# Mutating a nanobody against PqqD

The target was coenzyme PQQ synthesis protein D (PqqD) from Hazenella coriacea.

Target sequence: MVFSKKKSKQNIFDMIPVLKSEYILQPLPQAPEKLKILLPRKNWIEKLSIRFLKQPKYRTVHLDSLGSFVLKNCEGRYTVAELGEEIKKNFSGDAEPIFPRLIKFLEIVEANGWIYWIERSE

Starting nanobody, numbered sequentially: QVQLQESGGGLVQAGGSLRLSCAASGNIDDFNWVGWYRQAPGKEREFVAAILRNGRTNYADSVKGRFTISRDNAKNTVYLQMNSLKPEDTAVYYCASNQGIYWGQGTQVTVSS

Backbone model:
């Protein structure tokens, strides 16, 4: 886990967050800048609900505009530092303070198991 | 925005092979993460395989060892080589970019027993 200890936080800005492939993003029909994320049902209780209660394979969670922007850009292109700069370009002051909010969001989605981390290949 | 076009689907006997292609046009900045998904009749769409522009891949457990995803960045095309096909691989296969923000129209793969 990248967010495990204080001395690893200096490396976070050079790490690239990637949304795990089993999680699907979809635009909302009436607010295309906002996304929902489809979360697969994974644990044995959830798998029983699919089989016996006919529940959908996915649950949905709606994201606000900032969360939507961050997750759609968690596709392997941007480091955390670069994501912060993209937020600055696209959210005229409304996302301030940028890096504390970005880091907090990434902590939450990592704790939920939504993302993994890669390093730039070089 | 990026446009995605799949090709290469068809009918094949169990144990056979097919190669799917996903060609991108338009805004290719949205073609860094590319994935294949499939949907069988009456079932929800499921993840098959994904590849990043840097070549990093990952696969669903059900296809590991049988399917290989690759890309040709000069042609803006991603491929799915499907070997040792089984009847349960029968589905419409979709190319997607950015984790499902952009989708192709799908290509049918039918594996006869």
């Amino acid at each position: 886990m990248v967010f495990s200890k204080k001395k690893s936080k200096q490396n976070i800005f050079d790490m690239i967050p990637v949304l795990k492939s089993e999680y699907i993003l979809q635009p909302l029909p009436q607010a295309p800048e906002k996304l929902k994320i489809l979360l697969p049902r994974k644990n044995w209780i959830e798998k029983l609900s699919i089989r016996f209660l006919k529940q959908p394979k996915y649950r949905t969670v709606h994201l606000d505009s900032l969360g939507s922007f961050v997750l759609k850009n968690c596709e392997g292109r941007y480091t955390v530092a670069e994501l912060g700069e993209e937020i600055k370009k696209n959210f005229s002051g409304d996302a301030e303070p940028i890096f504390p909010r970005l880091i907090k969001f990434l902590e939450i989605v990592e704790a939920n198991g939504w993302i993994y981390w890669i390093e730039r290949s070089e | 925005q990026v446009q995605l076009q799949e090709s290469g689907g068809g009918l094949v006997q169990a144990g056979g092979s097919l190669r799917l292609s996903c060609a991108a046009s338009g805004n290719i900045d949205d073609f860094n993460w590319v994935g294949w998904y499939r949907q069988a009749p009456g079932k929800e769409r499921e993840f098959v395989a994904a590849i990043l522009r840097n070549g990093r891949t990952n696969y669903a457990d059900s296809v590991k060892g049988r399917f290989t995803i690759s890309r040709d960045n000069a042609k803006n095309t991603v491929y799915l080589q499907m070997n040792s096909l089984k009847p349960e691989d029968t589905a419409v296969y979709y190319c997607a970019s950015n984790q499902g923000i952009y989708w192709g129209q799908g290509t049918q793969v039918t594996v006869s027993s």

All structures and binding effects here were predicted by computation, not measured in experiments.

## Round 1: position 98

Binder asparagine 98, in CDR3, was mutated to arginine. The asparagine had only grazed target Leu25, Lys72 and Glu75. Scored against the starting design, the variant was predicted to bind far better.

Arg98 formed a salt bridge with target Glu75 and hydrogen bonds to Asn73 and the Lys72 backbone. Its length and positive charge probably let it engage groups that asparagine could hardly reach. This variant became the parent, the design on which further mutations were made.

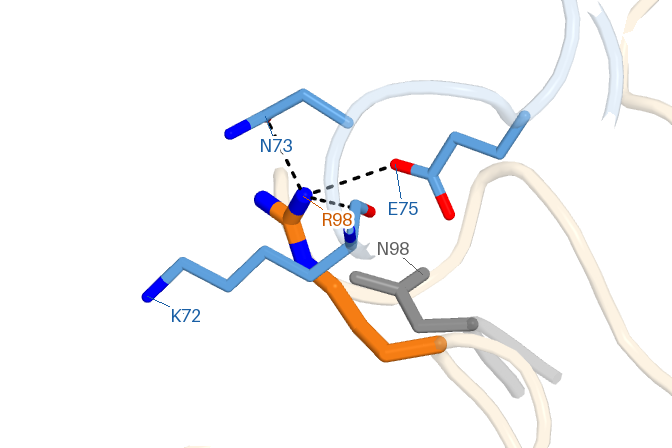
Asparagine 98 (old side chain, gray) to arginine (new, orange), with target Lys72, Asn73 and Glu75 (blue). In every panel, a dashed line is a polar contact in that particular model; the text goes by what most predictions agree on, which may be fewer bonds.

## Round 2: positions 29 and 32

In the binder's CDR1, aspartate 29 went to glycine and asparagine 32 to arginine. Asp29 had formed a salt bridge with target Arg77, and Asn32 a hydrogen bond with Glu75. With these mutations, predicted binding went down sharply.

Gly29 made no lasting contact, and Arg32 lay against target Glu75 and Gly76 without a salt bridge. Losing an acid and adding a base near target Arg77 may both have hurt. The parent was kept.

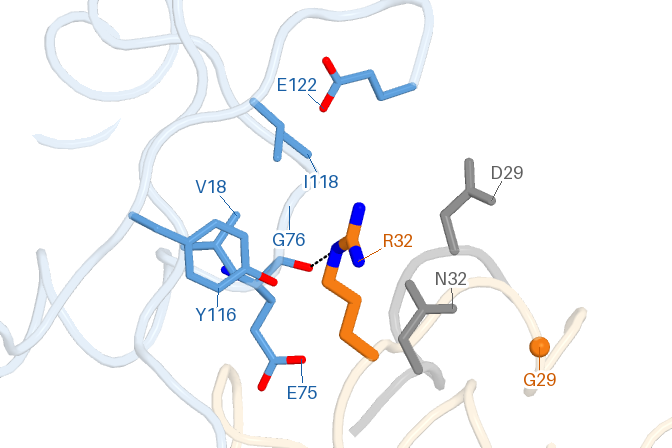
Asparagine 32 to arginine and aspartate 29 to glycine near target Glu75 and Gly76, with the old binder laid onto the new pose.

## Round 3: positions 52, 100 and 101

Binder leucine 52 (CDR2) became tyrosine, glycine 100 phenylalanine and isoleucine 101 methionine (both CDR3). Leu52 had brushed target Glu75, Gly76, Tyr116 and Ile118, and Gly100 had skimmed Ile24 and Leu25. Ile101 had rested against target Leu25, Leu35 and Lys72. The predicted verdict on binding: much worsened.

The variant could not be placed reliably on the target and was dropped. Two new rings may have crowded the interface.

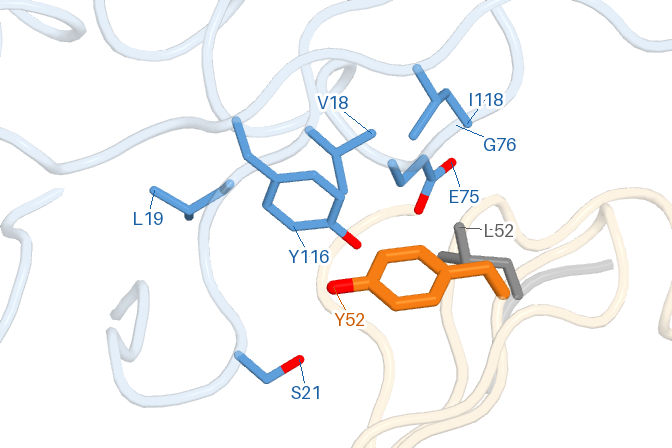
Leucine 52 to tyrosine near target Glu75, Tyr116 and Ile118, with the variant laid onto the parent's pose.

## Round 4: positions 32, 98 and 101

Binder asparagine 32 went to threonine, arginine 98 to tyrosine and isoleucine 101 to valine. The first two had bonded to target Glu75, and the third had touched Leu25, Leu35 and Lys72. Scored against the target, the variant showed a large predicted loss in affinity.

No trustworthy complex emerged, and the parent stayed. Given round 1, losing the arginine was the likeliest cause.

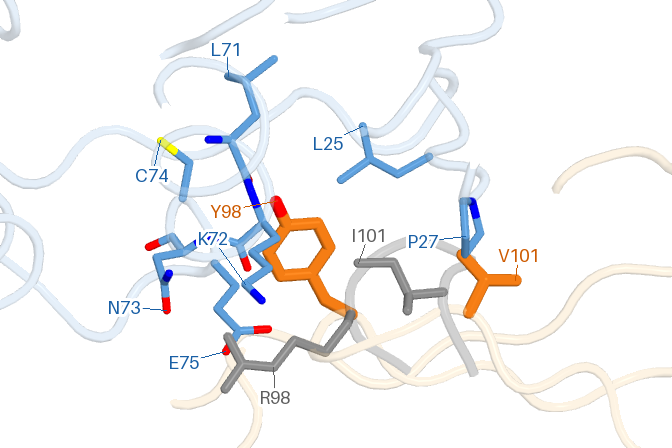
Arginine 98 to tyrosine and isoleucine 101 to valine near target Leu25, Lys72 and Glu75, with the variant laid onto the parent's pose.

## Round 5: positions 29 and 99

Binder aspartate 29, the partner of target Arg77, became leucine, and glutamine 99 in CDR3 became methionine. Gln99 had lain against target Leu19 and Leu25 and hydrogen-bonded to the backbone at Lys20, Tyr23 and Leu25. This yielded a binder expected to grip far less firmly than the parent, which was retained.

Leu29 hardly reached target Arg77. Met99 kept both leucine contacts and the main-chain bond to target Leu25, but lost the other two bonds. Binder Arg98 also lost its bond to target Lys72. The greasy replacements probably could not make up for the missing polar contacts.

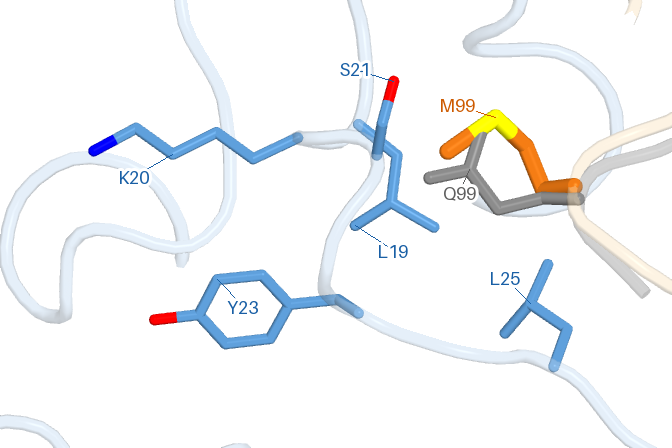
Glutamine 99 to methionine, with target Leu19, Lys20, Tyr23 and Leu25.

## Round 6: position 58

Binder asparagine 58, in CDR2, was mutated to tryptophan. It had hydrogen-bonded to target Ser21. Compared with the parent, the variant was predicted to bind worse, and it was set aside.

Trp58 touched and hydrogen-bonded to target Tyr116 instead, while binder Gln99 lost its bonds to target Lys20 and Tyr23. The bulky ring may have shifted the binder enough to disturb CDR3.

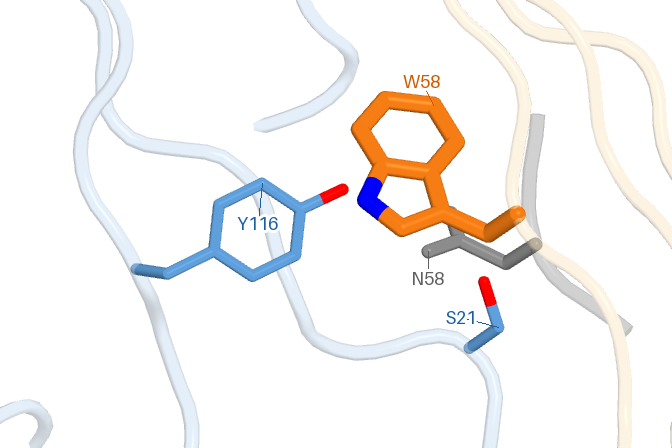
Asparagine 58 to tryptophan, with target Ser21 and Tyr116.

## Round 7: positions 32, 54 and 98

Binder asparagine 32 became glutamine, asparagine 54 (CDR2) lysine and arginine 98 glutamate. Asn54 had only brushed target Ile118, while the other two had engaged Glu75. Making these mutations sent predicted binding steeply down.

The variant had no dependable position on the target and was discarded. Glu98 plausibly turned the attraction to target Glu75 into repulsion.

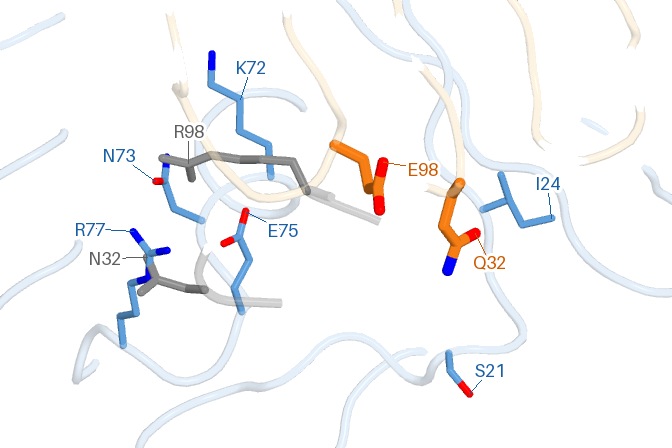
Arginine 98 to glutamate and asparagine 32 to glutamine, with target Lys72, Asn73, Glu75 and Arg77.

## Round 8: positions 52, 100 and 101

Binder leucine 52 went to tyrosine, glycine 100 to leucine and isoleucine 101 to phenylalanine. Only Ile101 had made substantial contact, with target Leu25, Leu35 and Lys72. The computed binding verdict: greatly worsened.

The complex was again uncertain, so the parent remained. Like round 3, this variant introduced Tyr52 and gave position 100 a side chain, and either might have been too bulky.

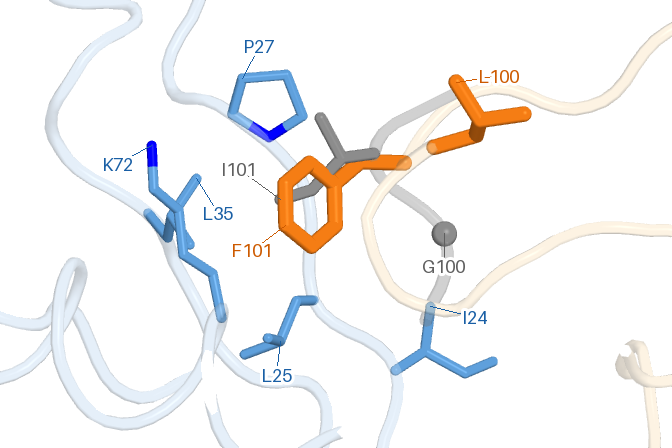
Isoleucine 101 to phenylalanine and glycine 100 to leucine, with target Ile24, Leu25, Leu35 and Lys72.

## Round 9: position 32

Binder asparagine 32, hydrogen-bonded to target Glu75, was mutated to tyrosine. Against the target, the variant showed essentially no change in predicted affinity.

Tyr32 spread across target Glu75, Gly76 and Arg77 and bonded to the Gly76 backbone. The new contacts apparently just balanced the lost bond, and the parent was kept.

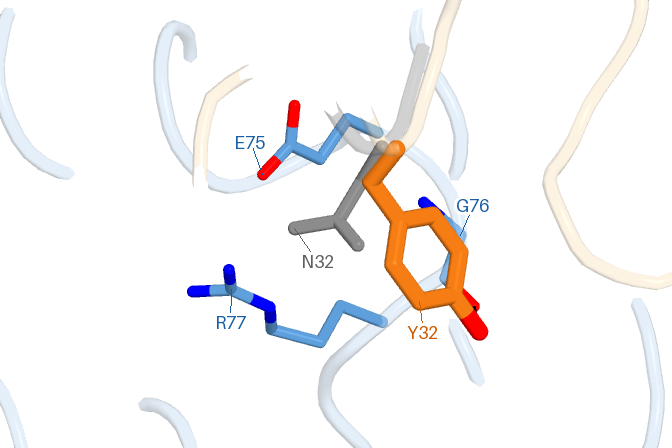
Asparagine 32 to tyrosine, with target Glu75, Gly76 and Arg77.

## Round 10: positions 32 and 98

Binder asparagine 32 became histidine and arginine 98 glycine. Both had bonded to target Glu75, and the arginine also to Lys72 and Asn73. The resulting binder was expected to hold the target far more weakly than the parent.

It could not be positioned with confidence and was dropped. Removal of the arginine side chain probably mattered most.

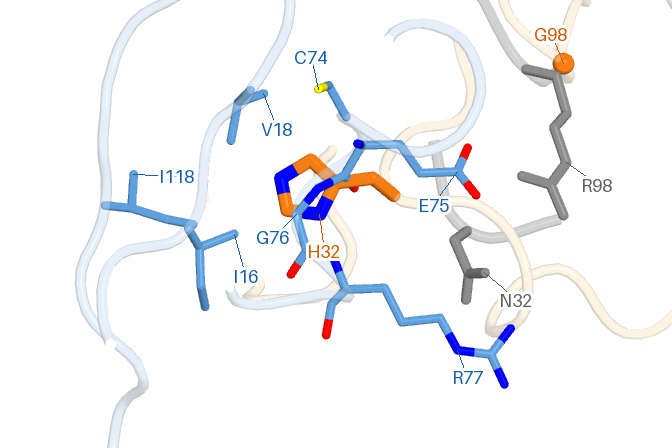
Asparagine 32 to histidine and arginine 98 to glycine near target Glu75 and Arg77, with the variant laid onto the parent's pose.

## Round 11: positions 32, 33 and 99

Binder asparagine 32 and tryptophan 33 (CDR1) each went to tyrosine, and glutamine 99 to histidine. Asn32 had bonded to target Glu75, Trp33 had touched Ser21 and Glu75, and Gln99 had engaged the stretch from Leu19 to Leu25. Scored against the parent, the variant was predicted to bind better, and it became the new parent.

Tyr32 covered target Glu75 and Arg77, while Tyr33 added a contact with Val18 and a hydrogen bond to Ser21. His99 kept the leucine contacts, touched target Glu75 and bonded to the Leu19 backbone in place of Lys20 and Tyr23. Since Tyr32 alone had been neutral, the gain probably involved position 33 or 99.

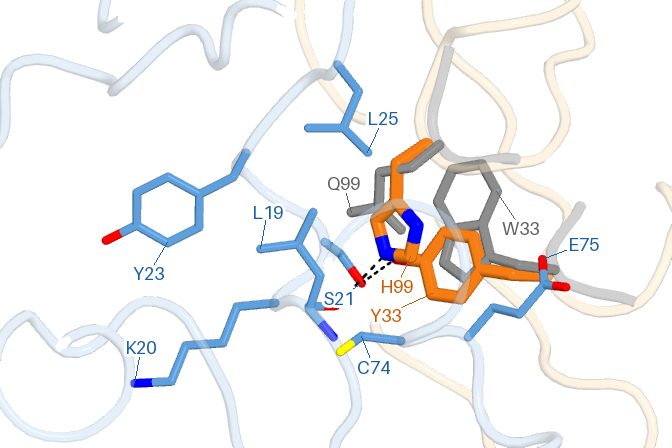
Glutamine 99 to histidine and tryptophan 33 to tyrosine, with target Leu19, Ser21, Leu25 and Glu75.

## Round 12: positions 29 and 99

Binder aspartate 29 became serine and histidine 99 proline. Asp29 had paired with target Arg77, and His99 had bonded to the backbone of Leu19 and Leu25. With these changes, modelled binding fell a long way, and the parent stood.

Ser29 made a backbone hydrogen bond to target Arg77 but no salt bridge, and Pro99 touched only Glu75. Proline lacks a backbone NH and restricts the chain's shape, which may explain the lost main-chain pairing with target Leu25.

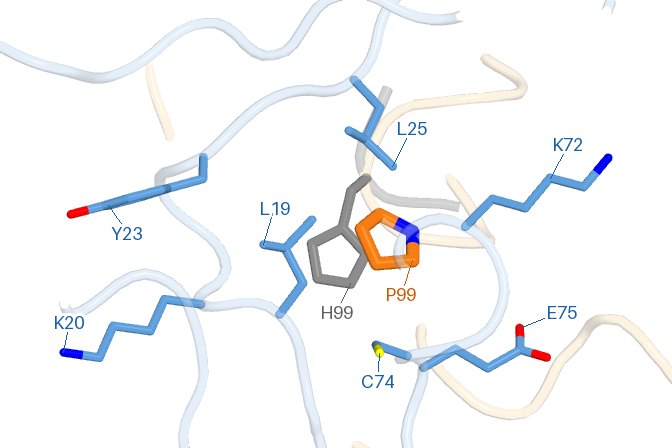
Histidine 99 to proline, with target Leu19, Leu25 and Glu75.

## Round 13: positions 31 and 33

In the binder's CDR1, phenylalanine 31 went to leucine and tyrosine 33 to isoleucine. Phe31 had made no consistent contact, whereas Tyr33 had touched target Val18, Ser21 and Glu75. The predicted verdict on binding: improved. The variant became the parent.

Leu31 stayed off the target, and Ile33 touched only Glu75, so their own contacts did not explain the gain. The smaller side chains may have let the binder settle differently. Binder Asn58 switched its hydrogen bond from target Ser21 to Tyr116, His99 bonded to the target's Cys74 backbone, and Arg98 no longer sat close to the like-charged target Arg77.

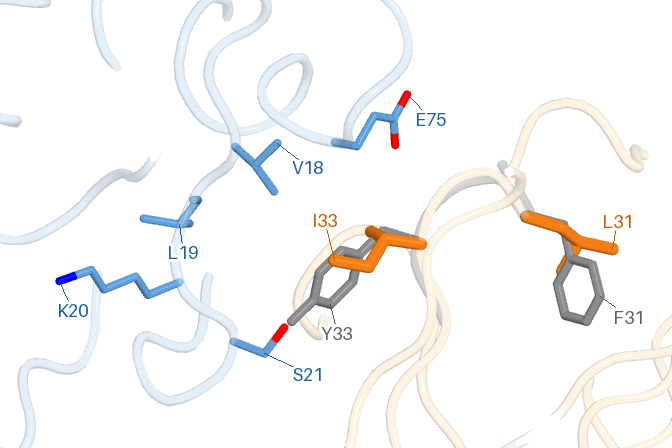
Tyrosine 33 to isoleucine and phenylalanine 31 to leucine, with target Val18, Ser21 and Glu75.

## Round 14: positions 32 and 98

Binder tyrosine 32 and arginine 98 were each mutated to glycine. Tyr32 had covered target Glu75 and Arg77, and Arg98 had bonded to Lys72, Asn73 and Glu75. The variant showed a large loss in computed affinity and was rejected.

Gly32 made a backbone hydrogen bond to target Glu75, and Gly98 hardly met the target. Binder Arg53 also came close to target Arg77. The lost salt bridge probably dominated, perhaps compounded by this repulsion.

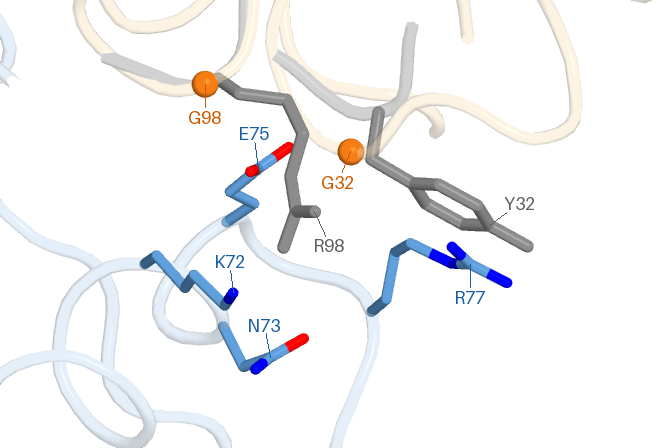
Arginine 98 to glycine and tyrosine 32 to glycine, with target Lys72, Asn73, Glu75 and Arg77.

## Round 15: position 32

Binder tyrosine 32, lying against target Glu75 and Arg77, became tryptophan. This gave a binder predicted to grip about as firmly as the parent, which was kept.

Trp32 covered the same residues plus target Gly76. This loop seemed to accommodate a larger ring without rewarding it.

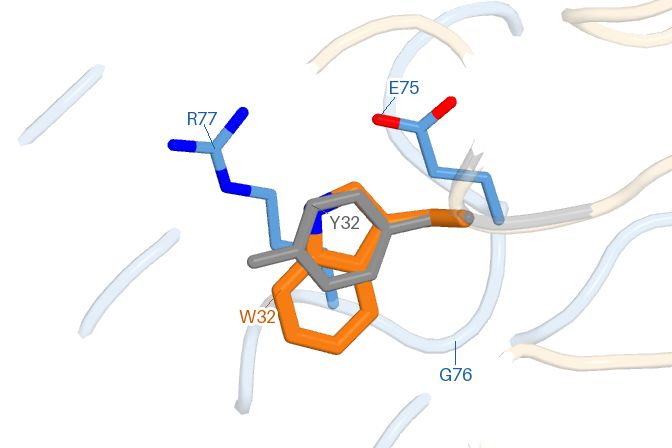
Tyrosine 32 to tryptophan, with target Glu75, Gly76 and Arg77.

## Round 16: positions 31, 33 and 98

Binder leucine 31 returned to phenylalanine, isoleucine 33 went to methionine and arginine 98 to glycine. Leu31 had lacked contacts, Ile33 had touched target Glu75, and Arg98 had bonded to Lys72, Asn73 and Glu75. Compared with the parent, the variant was predicted to bind far worse, and it was dropped.

Phe31 remained off the target, Met33 touched Ser21, and Gly98 only skimmed Leu25 and Glu75. The bonds to target Tyr116 and Cys74 vanished too. The missing arginine was again the leading suspect.

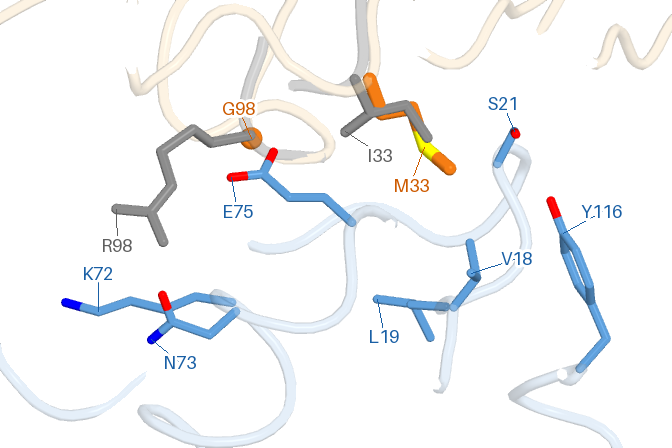
Isoleucine 33 to methionine and arginine 98 to glycine, with target Ser21, Lys72, Asn73 and Glu75.

## Round 17: positions 32, 98 and 99

Binder tyrosine 32 became glycine, arginine 98 asparagine and histidine 99 proline. Tyr32 had covered target Glu75 and Arg77, Arg98 had bonded to Lys72, Asn73 and Glu75, and His99 had engaged Leu19, Leu25 and Cys74. These mutations drove predicted binding far down.

No reliable complex was found, and the parent stayed. Undoing round 1 while placing a proline next door probably removed two anchors at once.

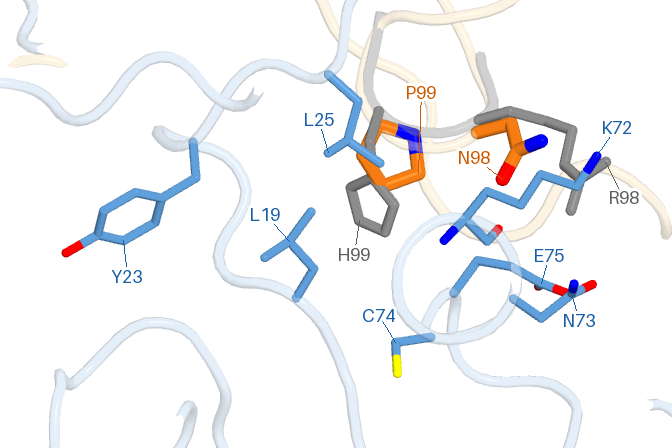
Histidine 99 to proline and arginine 98 to asparagine, with target Leu19, Leu25, Asn73 and Glu75.

## Round 18: positions 29, 32 and 50

Binder aspartate 29 went to glutamate, tyrosine 32 to valine and alanine 50 (CDR2) to glycine. Asp29 by then only grazed target Arg77, Tyr32 covered Glu75 and Arg77, and Ala50 brushed Ser21. The modelled binding verdict: much worsened, leaving the parent in place.

Glu29 and Val32 touched the same residues as their predecessors, and Gly50 lost contact, which hardly explained so large a drop. The effect may have been indirect: the bonds to target Tyr116 and Cys74 disappeared, and binder Arg98 was again near target Arg77.

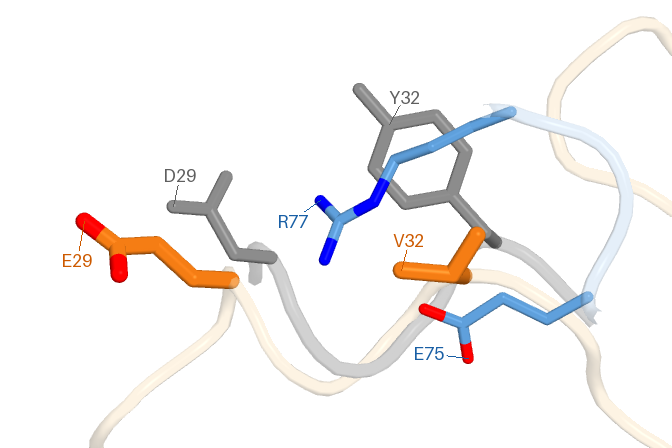
Tyrosine 32 to valine and aspartate 29 to glutamate, with target Glu75 and Arg77.

## What the predictions favored

The best design came from round 13 and carried Leu31, Tyr32, Ile33, Arg98 and His99. It had a confidently modelled interface and was predicted to bind far better than the start.

Final sequence: QVQLQESGGGLVQAGGSLRLSCAASGNIDDLYIVGWYRQAPGKEREFVAAILRNGRTNYADSVKGRFTISRDNAKNTVYLQMNSLKPEDTAVYYCASRHGIYWGQGTQVTVSS

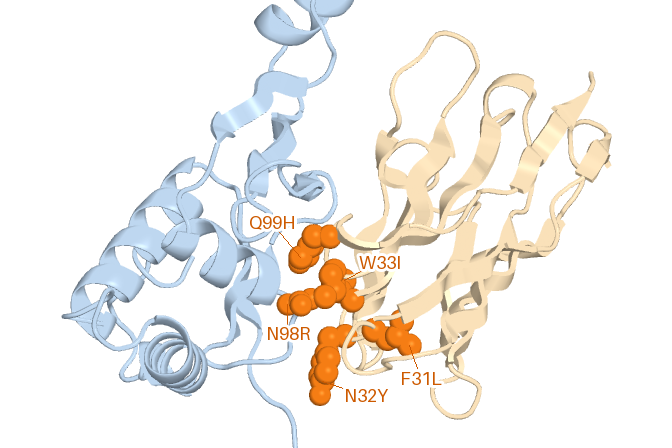
The whole final complex, with the target in pale blue, the binder in pale orange and the side chains that differ from the start as orange spheres.

The predictions most clearly favored a long, positive side chain at binder position 98, reaching target Glu75, Asn73 and the Lys72 backbone. At 99 they favored a polar residue such as histidine, able to lie against target Leu19 and Leu25 while bonding to the backbone. Position 32 accepted asparagine or an aromatic ring, and the smaller hydrophobic pair Leu31 and Ile33 helped when introduced together.

Several unmutated binder residues also carried the interface. Framework Tyr37 and Phe47 met the target around Ser21, Glu44, Arg45 and Glu46 engaged target Lys57 and Tyr58, and CDR2 Arg56 lay against target Tyr116 and Ile118.

The predictions argued against losing binder Arg98 or placing tryptophan at 58. They also disfavored proline or methionine at 99, replacing Asp29, and enlarging Leu52 and Gly100 while altering Ile101, although those mutations were tested only in combinations.